User: A phenylalanine on a strand of the bacterial Major tail protein lies against both helices of a 67-residue minibinder. What surrounds it?

Target sequence: MAQEALGRLFDISAGIVPVDSQTAAMTGKRVSLKNAGGCTIVVFKAAGTANDDPVLDLQQHTAASGGTTADLDIIDHYYIKQEATLDGDETWTRVTQSAASEVTLNSTSAETQMIVVIEVDARSLSDGYDYISLDIADTGSAGAQLISCLYLLRDLAVQRTPANLIAPLS

Starting binder: DLELYRRFARKIERALINLAKVMEKNPGSKAGEKLMQKRYEETMEQIAQIMEDYEEEMERRRRERNQ

This is the structural model for those sequences.
């Protein structure tokens, strides 16, 4: 139970519930970074069809819904584990790129299980933007590409109540 | 602090790997989608509990340092 934690530093929020990205782009749930130091975005993907390479797309927003949306062009590195089958013995690979809002996973990533980690500092959002989402671009119509995403909020300034947790036991 | 952080990060990592394995086995069917959703929700619960345990241990260590 997450009901009574003094000094809670973390929270977790749903991004994209596991879904087949085969035929349409997917918009992640927006999460607020107000009163948080940052967000660790975790993307999980099952092995899928070759050449259906996911494109991860980081957006910032002025509101929980609607409002103004803009690219958050701050990803200059990310961490990845990928293999045909992840067994927990793999090491993280740090990948660098020119700062951008997108991560284009390489041609072998479509065929692997993978975990991708992207760190977002709340101070990197533009003035007036308090929300982010990780979206996934349409991968085409070839085969299944099952993917999901969640957010780990960190360095919370205020302990969040149980009503603010993703808790299926509520 | 770094050792504690790494311990709880590994617990979170193991929960995520298990979810990825379920996703691999269950593409494209109505029953498979329901199982994946349930496992995603269970993984979120596991991670929330891991984070709560981490916060409790951090607070315990802070109190001992103040003794």
């Amino acid at each position: 139970m997450a009901q009574e934690a003094l000094g809670r530093l973390f929270d977790i929020s749903a991004g994209i519930v596991p879904v087949d990205s085969q035929t349409a782009a997917m918009t992640g749930k927006r999460v607020s970074l107000k009163n948080a130091g940052g967000c660790t975005i975790v993307v999980f993907k099952a092995a899928g069809t070759a050449n259906d390479d996911p494109v991860l797309d980081l957006q910032q927003h002025t509101a929980a819904s609607g409002g103004t949306t803009a690219d958050l062009d701050i990803i200059d590195h990310y961490y990845i584990k990928q293999e045909a089958t992840l067994d927990g013995d793999e090491t993280w690979t740090r990948v660098t790129q020119s700062a951008a809002s997108e991560v284009t996973l390489n041609s072998t990533s479509a065929e692997t299980q993978m975990i991708v980690v992207i760190e977002v500092d709340a101070r990197s959002l533009s003035d007036g933007y308090d929300y982010i989402s990780l979206d996934i671009a349409d991968t085409g119509s070839a085969g299944a590409q099952l993917i999901s995403c969640l957010y780990l909020l960190r360095d919370l300034a205020v302990q969040r109540t149980p009503a603010n947790l993703i808790a299926p036991l509520s | 602090d770094l050792e504690l952080y790494r311990r709880f990060a590994r617990k979170i990592e193991r929960a995520l790997i298990n979810l990825a394995k379920v996703m691999e086995k269950n593409p494209g069917s109505k029953a498979g989608e329901k199982l994946m959703q349930k496992r995603y929700e269970e993984t979120m619960e596991q991670i929330a509990q891991i984070m709560e345990d981490y916060e409790e241990e951090m607070e315990r260590r802070r109190r001992e340092r103040n003794q």

Advisor: That is target F44, covered by binder L16, L19 and M23 from helix 1 and Y40 from helix 2. All structures and outcomes here are computed, not measured. Each trial is compared with the reference, the best design so far, which is initially the starting binder.

User: What does E55M do in helix 2?

Advisor: Binder E55 forms a salt bridge with target R8 and hydrogen bonds to the backbone of L9 and F10. The mutation is predicted to diminish binding. No reliable pose emerges, so it is only an inference that this design depends on the carboxylate's polar contacts.

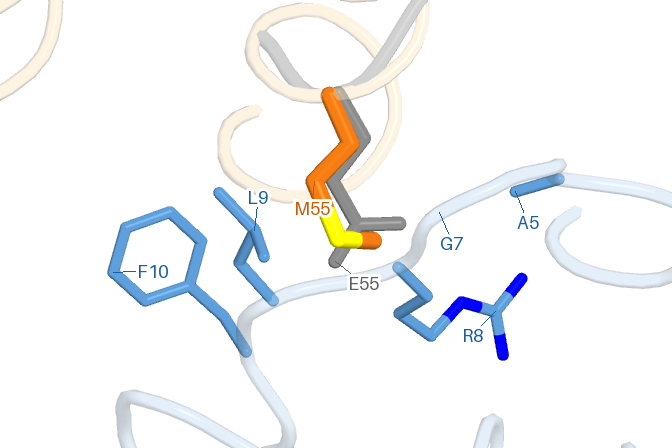
E55M laid onto the earlier pose, with the old side chain gray, the new one orange, and target residues including R8, L9 and F10 blue. Only one of the repeated predictions is pictured each time, with dashes for its possible hydrogen bonds; the description keeps to bonds found in a majority of the models.

User: And E55L?

Advisor: Leucine replaces the same glutamate beside target R8, and the variant scores below the reference. Its placement is also uncertain. Like methionine, leucine cannot form a salt bridge, which may be the shared problem.

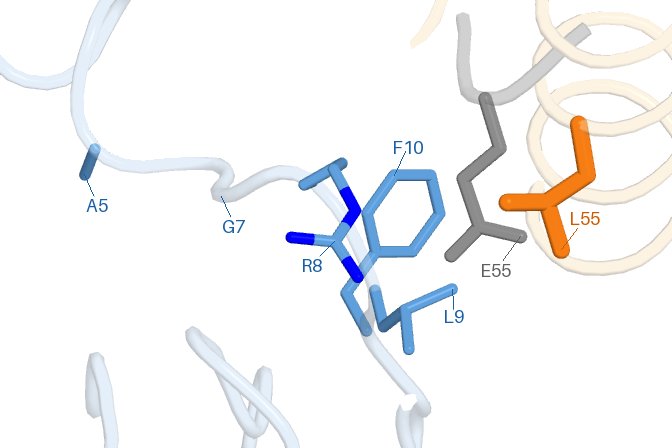
E55L beside target R8, L9 and F10.

User: What about E13N with A48V?

Advisor: Binder E13, in helix 1, pairs with the charge of target K81, while A48, in helix 2, grazes target I12. The modelled interaction gets weaker, with no dependable pose. Losing the salt bridge could matter, as could valine's poor fit to helices, but the trial cannot separate them.

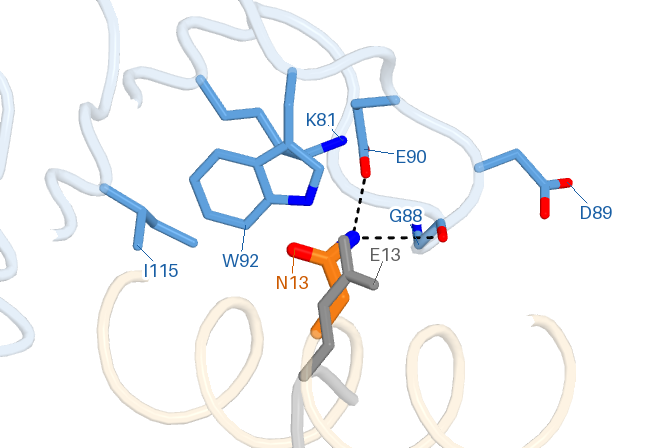
E13N near target K81, E90 and W92.

User: How does E52W fare?

Advisor: Binder E52, in helix 2, also makes a salt bridge with target R8. Predicted binding is essentially unchanged. Tryptophan only brushes target F10 and P162, and binder E41 picks up target L169. This salt bridge seems dispensable, and the starting binder remains the reference.

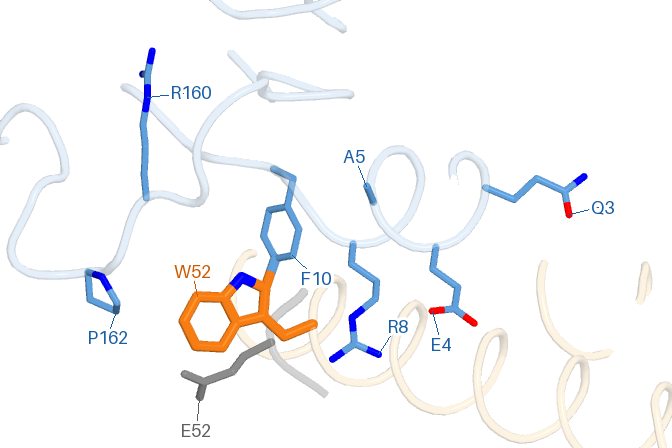
E52W near target R8, F10 and P162.

User: What happens with A20I in helix 1?

Advisor: Binder A20 scarcely reaches target A46 and Q113. The mutation is predicted to boost binding greatly, and this variant becomes the reference. Isoleucine rests against target F44, K45, Q113 and I115, probably filling space that alanine's methyl leaves empty and shielding nonpolar surface from water. Binder R10 and E24 also gain hydrogen bonds to the target backbone at G88 and A47, respectively, while binder Y40 loses touch with target S148.

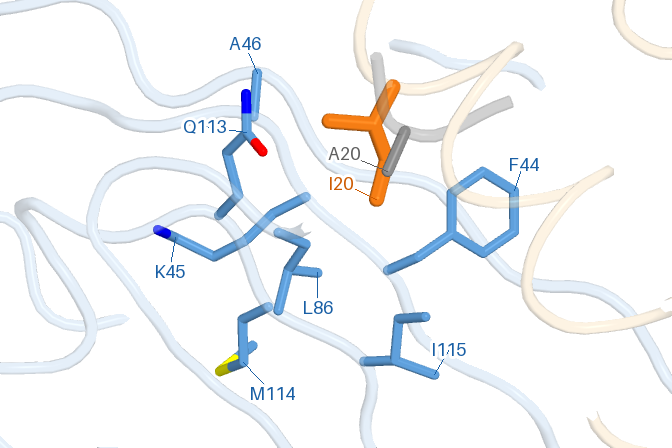
A20I among target F44, K45, Q113 and I115.

User: And L16K together with L19F?

Advisor: Both helix 1 leucines lie on target F44, and L16 also meets target I115. The predicted effect is negative. The replacements keep those partners, with lysine adding target V42 and phenylalanine adding P18, but the binder shifts. It gains contacts at target V19 and D20 while losing the bond to G88 and the packing of binder I20 on target K45. A charge in nonpolar surroundings, a bulkier ring, or both could be responsible.

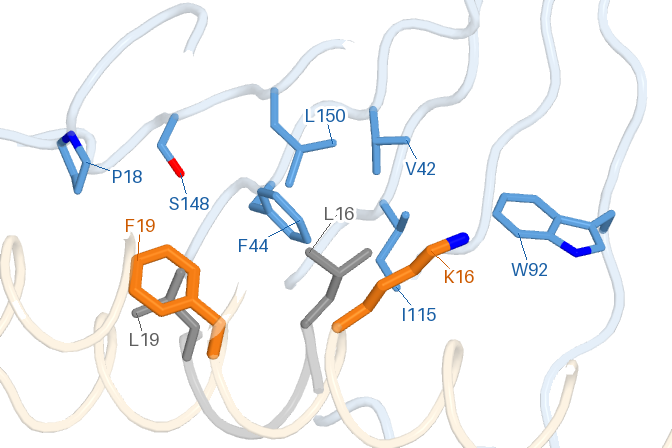
L16K and L19F near target P18, V42, F44 and I115.

User: What does Y40L do?

Advisor: Binder Y40 nestles among target A14, I16, V17, P18 and F44 and hydrogen bonds to the backbone of G15 and C149. The modelled interaction gets weaker. Leucine retains only target V17 and P18, although binder E52 gains target F10. Tyrosine likely suits this spot because its ring spans the nonpolar surface while its hydroxyl satisfies backbone groups.

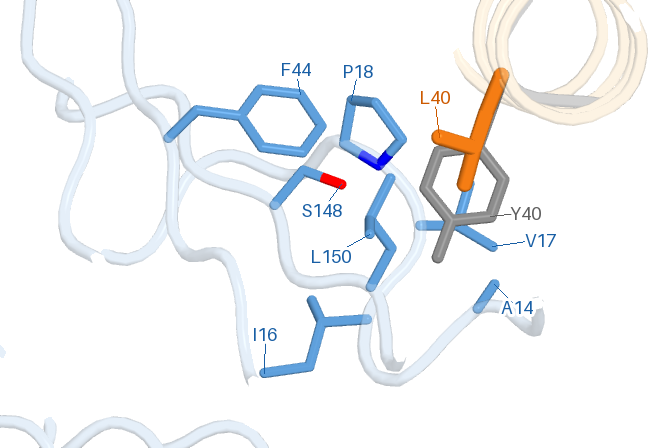
Y40L among target A14, I16, V17, P18 and F44.

User: How about R14E with N66S?

Advisor: Binder R14, in helix 1, hydrogen bonds to the backbone of target D87, whereas N66, at the end of helix 2, has no lasting partner. The pair scores level with the reference. Neither new residue holds a target contact, and binder E55 regains a backbone bond to target L9.

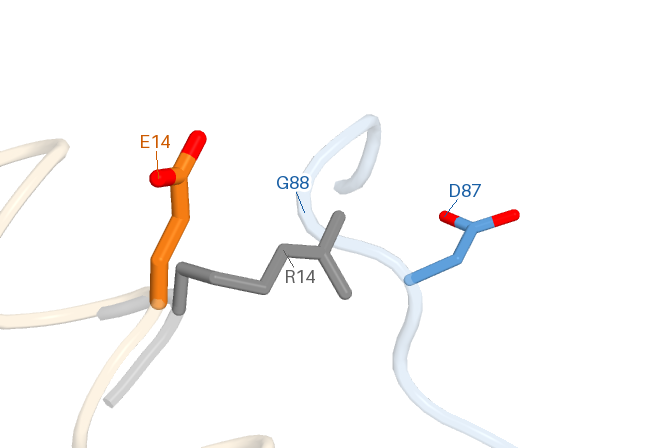
R14E near target D87 and G88.

User: And R14N alone?

Advisor: This replaces the same arginine at target D87, and the predicted effect is neutral. Asparagine makes no persistent contact, again suggesting that the arginine's hydrogen bond adds little.

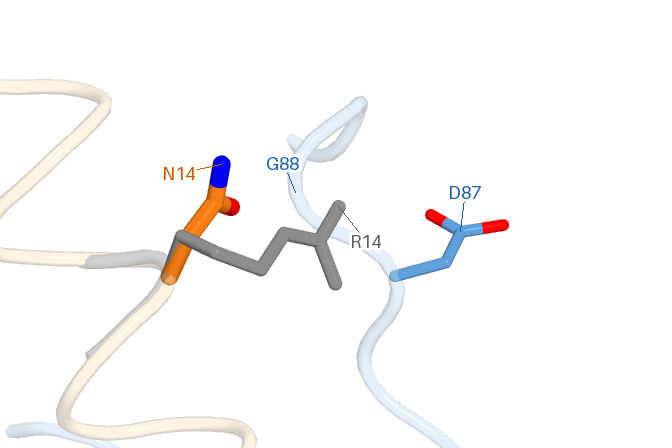
R14N near target D87 and G88.

User: What about E55V?

Advisor: In the current reference, binder E55 only skims target R8, L9 and F10. Predicted binding stays about the same, with valine leaning on F10. The methionine and leucine trials removed a well-engaged glutamate from a binder lacking I20, so the contrast may reflect the surrounding design more than any merit of valine.

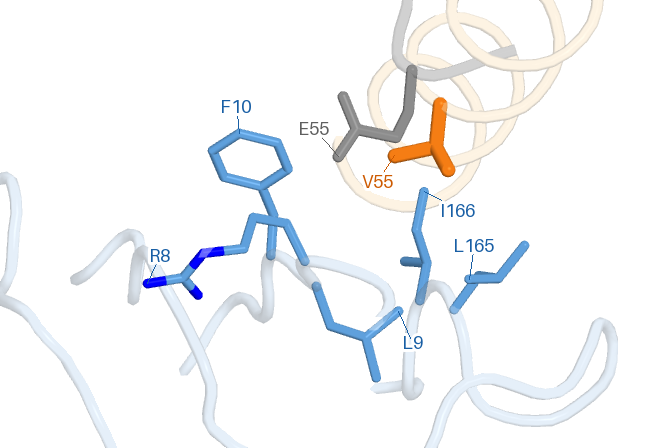
E55V beside target R8, L9 and F10.

User: How does I20V compare?

Advisor: Binder I20 touches target F44, K45, Q113 and I115. The modelled interaction holds steady. Valine, one carbon smaller, keeps F44 and Q113, which apparently suffices. The reference retains isoleucine.

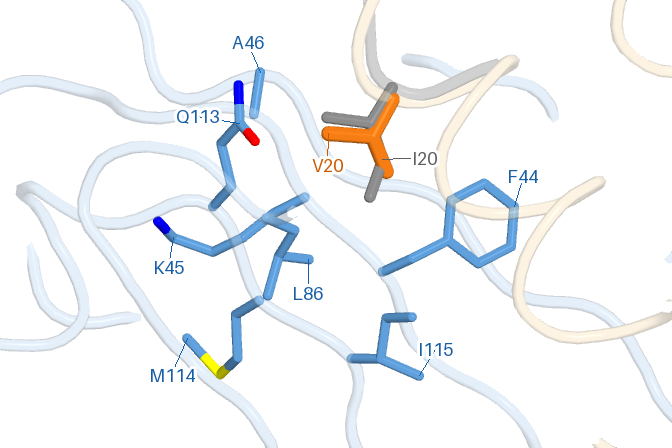
I20V among target F44, K45, Q113 and I115.

User: What do F8M and P27K do together?

Advisor: Binder F8, in helix 1, has no stable target contact, and P27, in the loop, just grazes target L146. The pair is predicted to boost binding, and both mutations enter the reference. Methionine lightly touches target F10, and lysine lies against L146. Binder E55 gains a backbone bond to target L9, while binder I20 loses target K45. Flexible side chains may reach the site's edges more easily, but neither mutation can be credited alone.

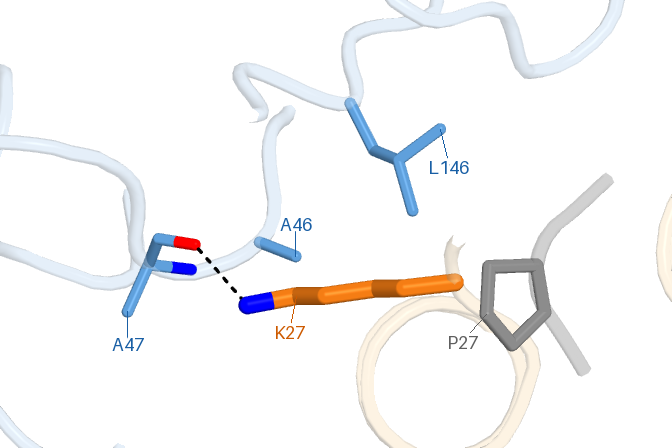
P27K near target A46, A47 and L146.

User: And M23L in helix 1?

Advisor: Binder M23 spreads across target P18, F44, K45, L146 and I147. The variant scores about even with the reference. Leucine keeps P18, F44 and L146, and binder L16 adds target V42, so the important nonpolar coverage probably survives.

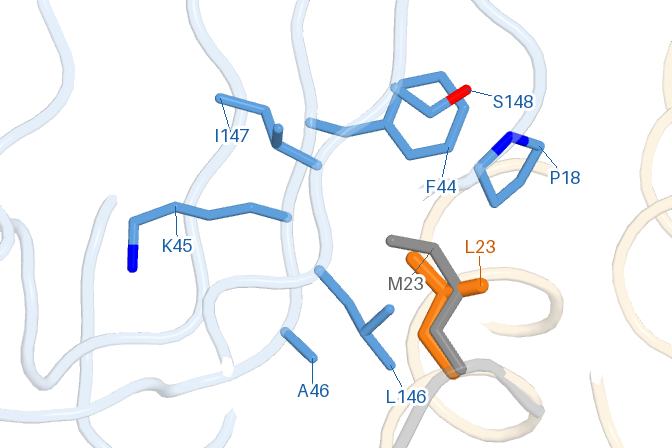
M23L among target P18, F44 and L146.

User: What if L2V accompanies I20V?

Advisor: Binder L2, at the start of helix 1, has no regular partner, and I20 now sits on target F44, Q113 and I115. The predicted effect is neutral. V2 stays unengaged and V20 keeps target F44 and Q113, while binder L16 and E24 lose packing on target I115 and Q113, respectively. Valine again seems large enough at position 20.

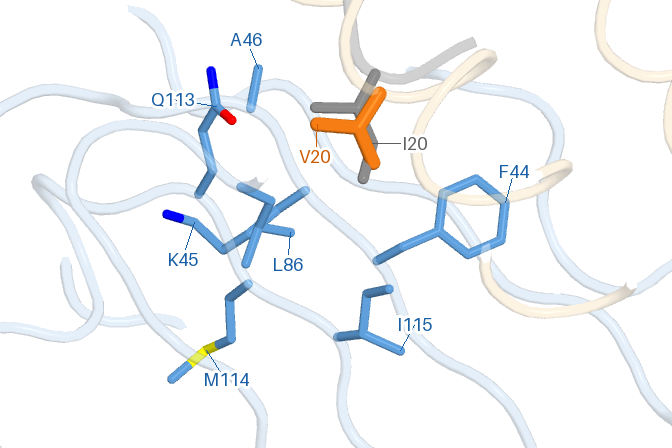
I20V beside target F44, Q113 and I115.

User: What does M36A do in helix 2?

Advisor: Binder M36 rests on target P18. The modelled interaction gets stronger, and the mutation joins the reference. Alanine still touches P18, binder M8 settles onto target F10, and binder E33 meets target V19 and the backbone of D20. Binder L16 and E24 lose packing on target I115 and Q113. A small, helix-friendly residue may let this helix seat better against the target loop.

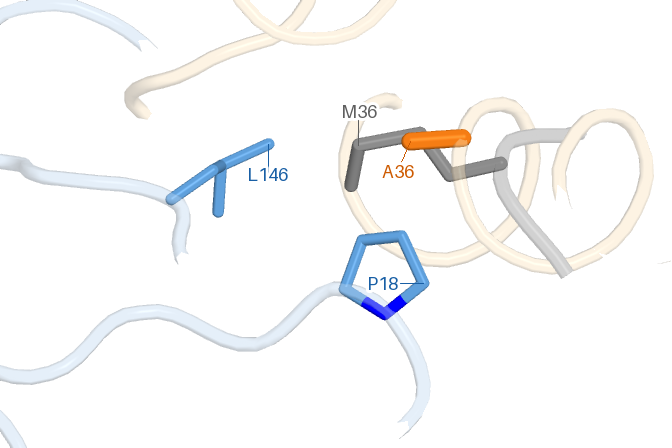
M36A near target P18 and L146.

User: How about I17W in helix 1?

Advisor: Binder I17 leans on target L86. Predicted binding hardly moves. Tryptophan trades L86 for target K81, E83, Q113, M114 and I115. Binder L16 regains target I115, but binder E24 loses its hydrogen bond to target Q113, so gains and losses may cancel.

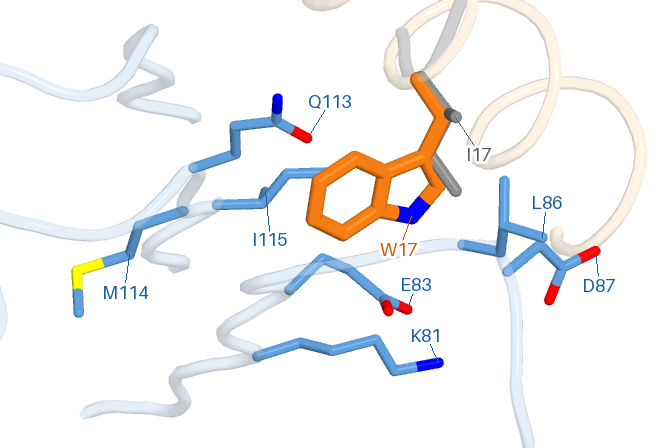
I17W among target K81, E83, L86 and Q113.

User: And I47L in helix 2?

Advisor: Binder I47 contacts target I12. The variant scores on a par with the reference. Leucine keeps that contact, and binder M44 adds target L150. Either isomer appears to cover this nonpolar spot.

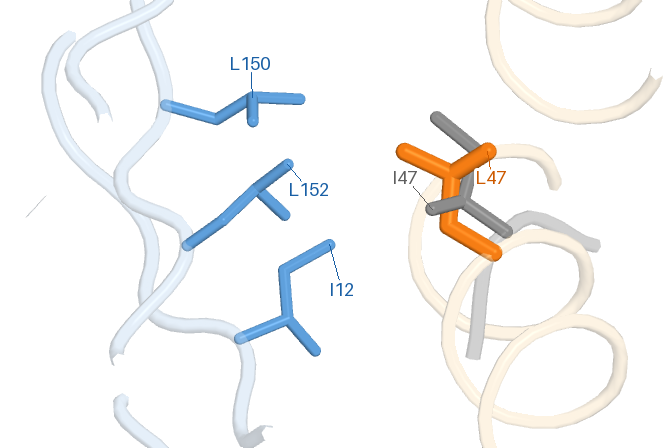
I47L near target I12, L150 and L152.

User: What does E24D do in helix 1?

Advisor: Binder E24 lies against target A46 and hydrogen bonds to Q113 and the backbone of A47. The modelled interaction is about as strong as before. The shorter aspartate keeps A46 and A47 but misses Q113, while binder Y40 regains target S148. The Q113 bond thus looks optional.

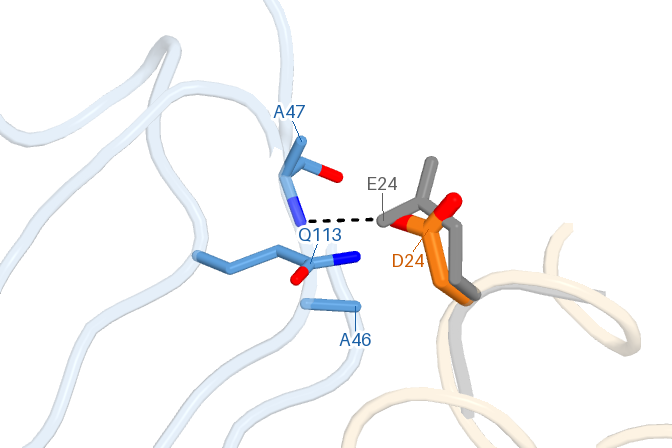
E24D beside target A46, A47 and Q113.

User: Which design comes out best overall?

Advisor: The reference carrying F8M, A20I, P27K and M36A scores far above the start, and its interface is predicted with confidence.

Final binder: DLELYRRMARKIERALINLIKVMEKNKGSKAGEKLAQKRYEETMEQIAQIMEDYEEEMERRRRERNQ

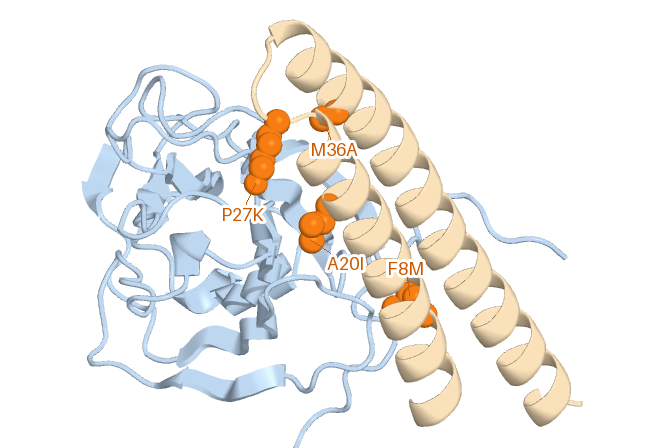
The final complex, with the target pale blue, the binder pale orange, and the side chains changed by F8M, A20I, P27K and M36A as orange spheres.

User: So what does this target want from a binder?

Advisor: The predictions favor nonpolar coverage of target F44: isoleucine or valine at binder position 20, leucines at 16 and 19, and methionine or leucine at 23. Near target P18, they favor a small alanine at binder position 36 and a tyrosine at 40 that both packs and bonds to backbone. Isoleucine or leucine at 47 covers target I12.

At the edges, binder M8 and K27 are favored as a pair, ending up at target F10 and at A47 and A144, respectively. Binder E13 pairs with target K81, and either acidic residue serves at binder position 24, while 14, 17 and 52 tolerate the replacements tried.

The predictions argue against alanine at 20, leucine at 40, and the combinations L16K with L19F and E13N with A48V. They also caution against a nonpolar replacement for binder E55 when its polar contacts are engaged. Extra bulk appears to help only where there is room to fill.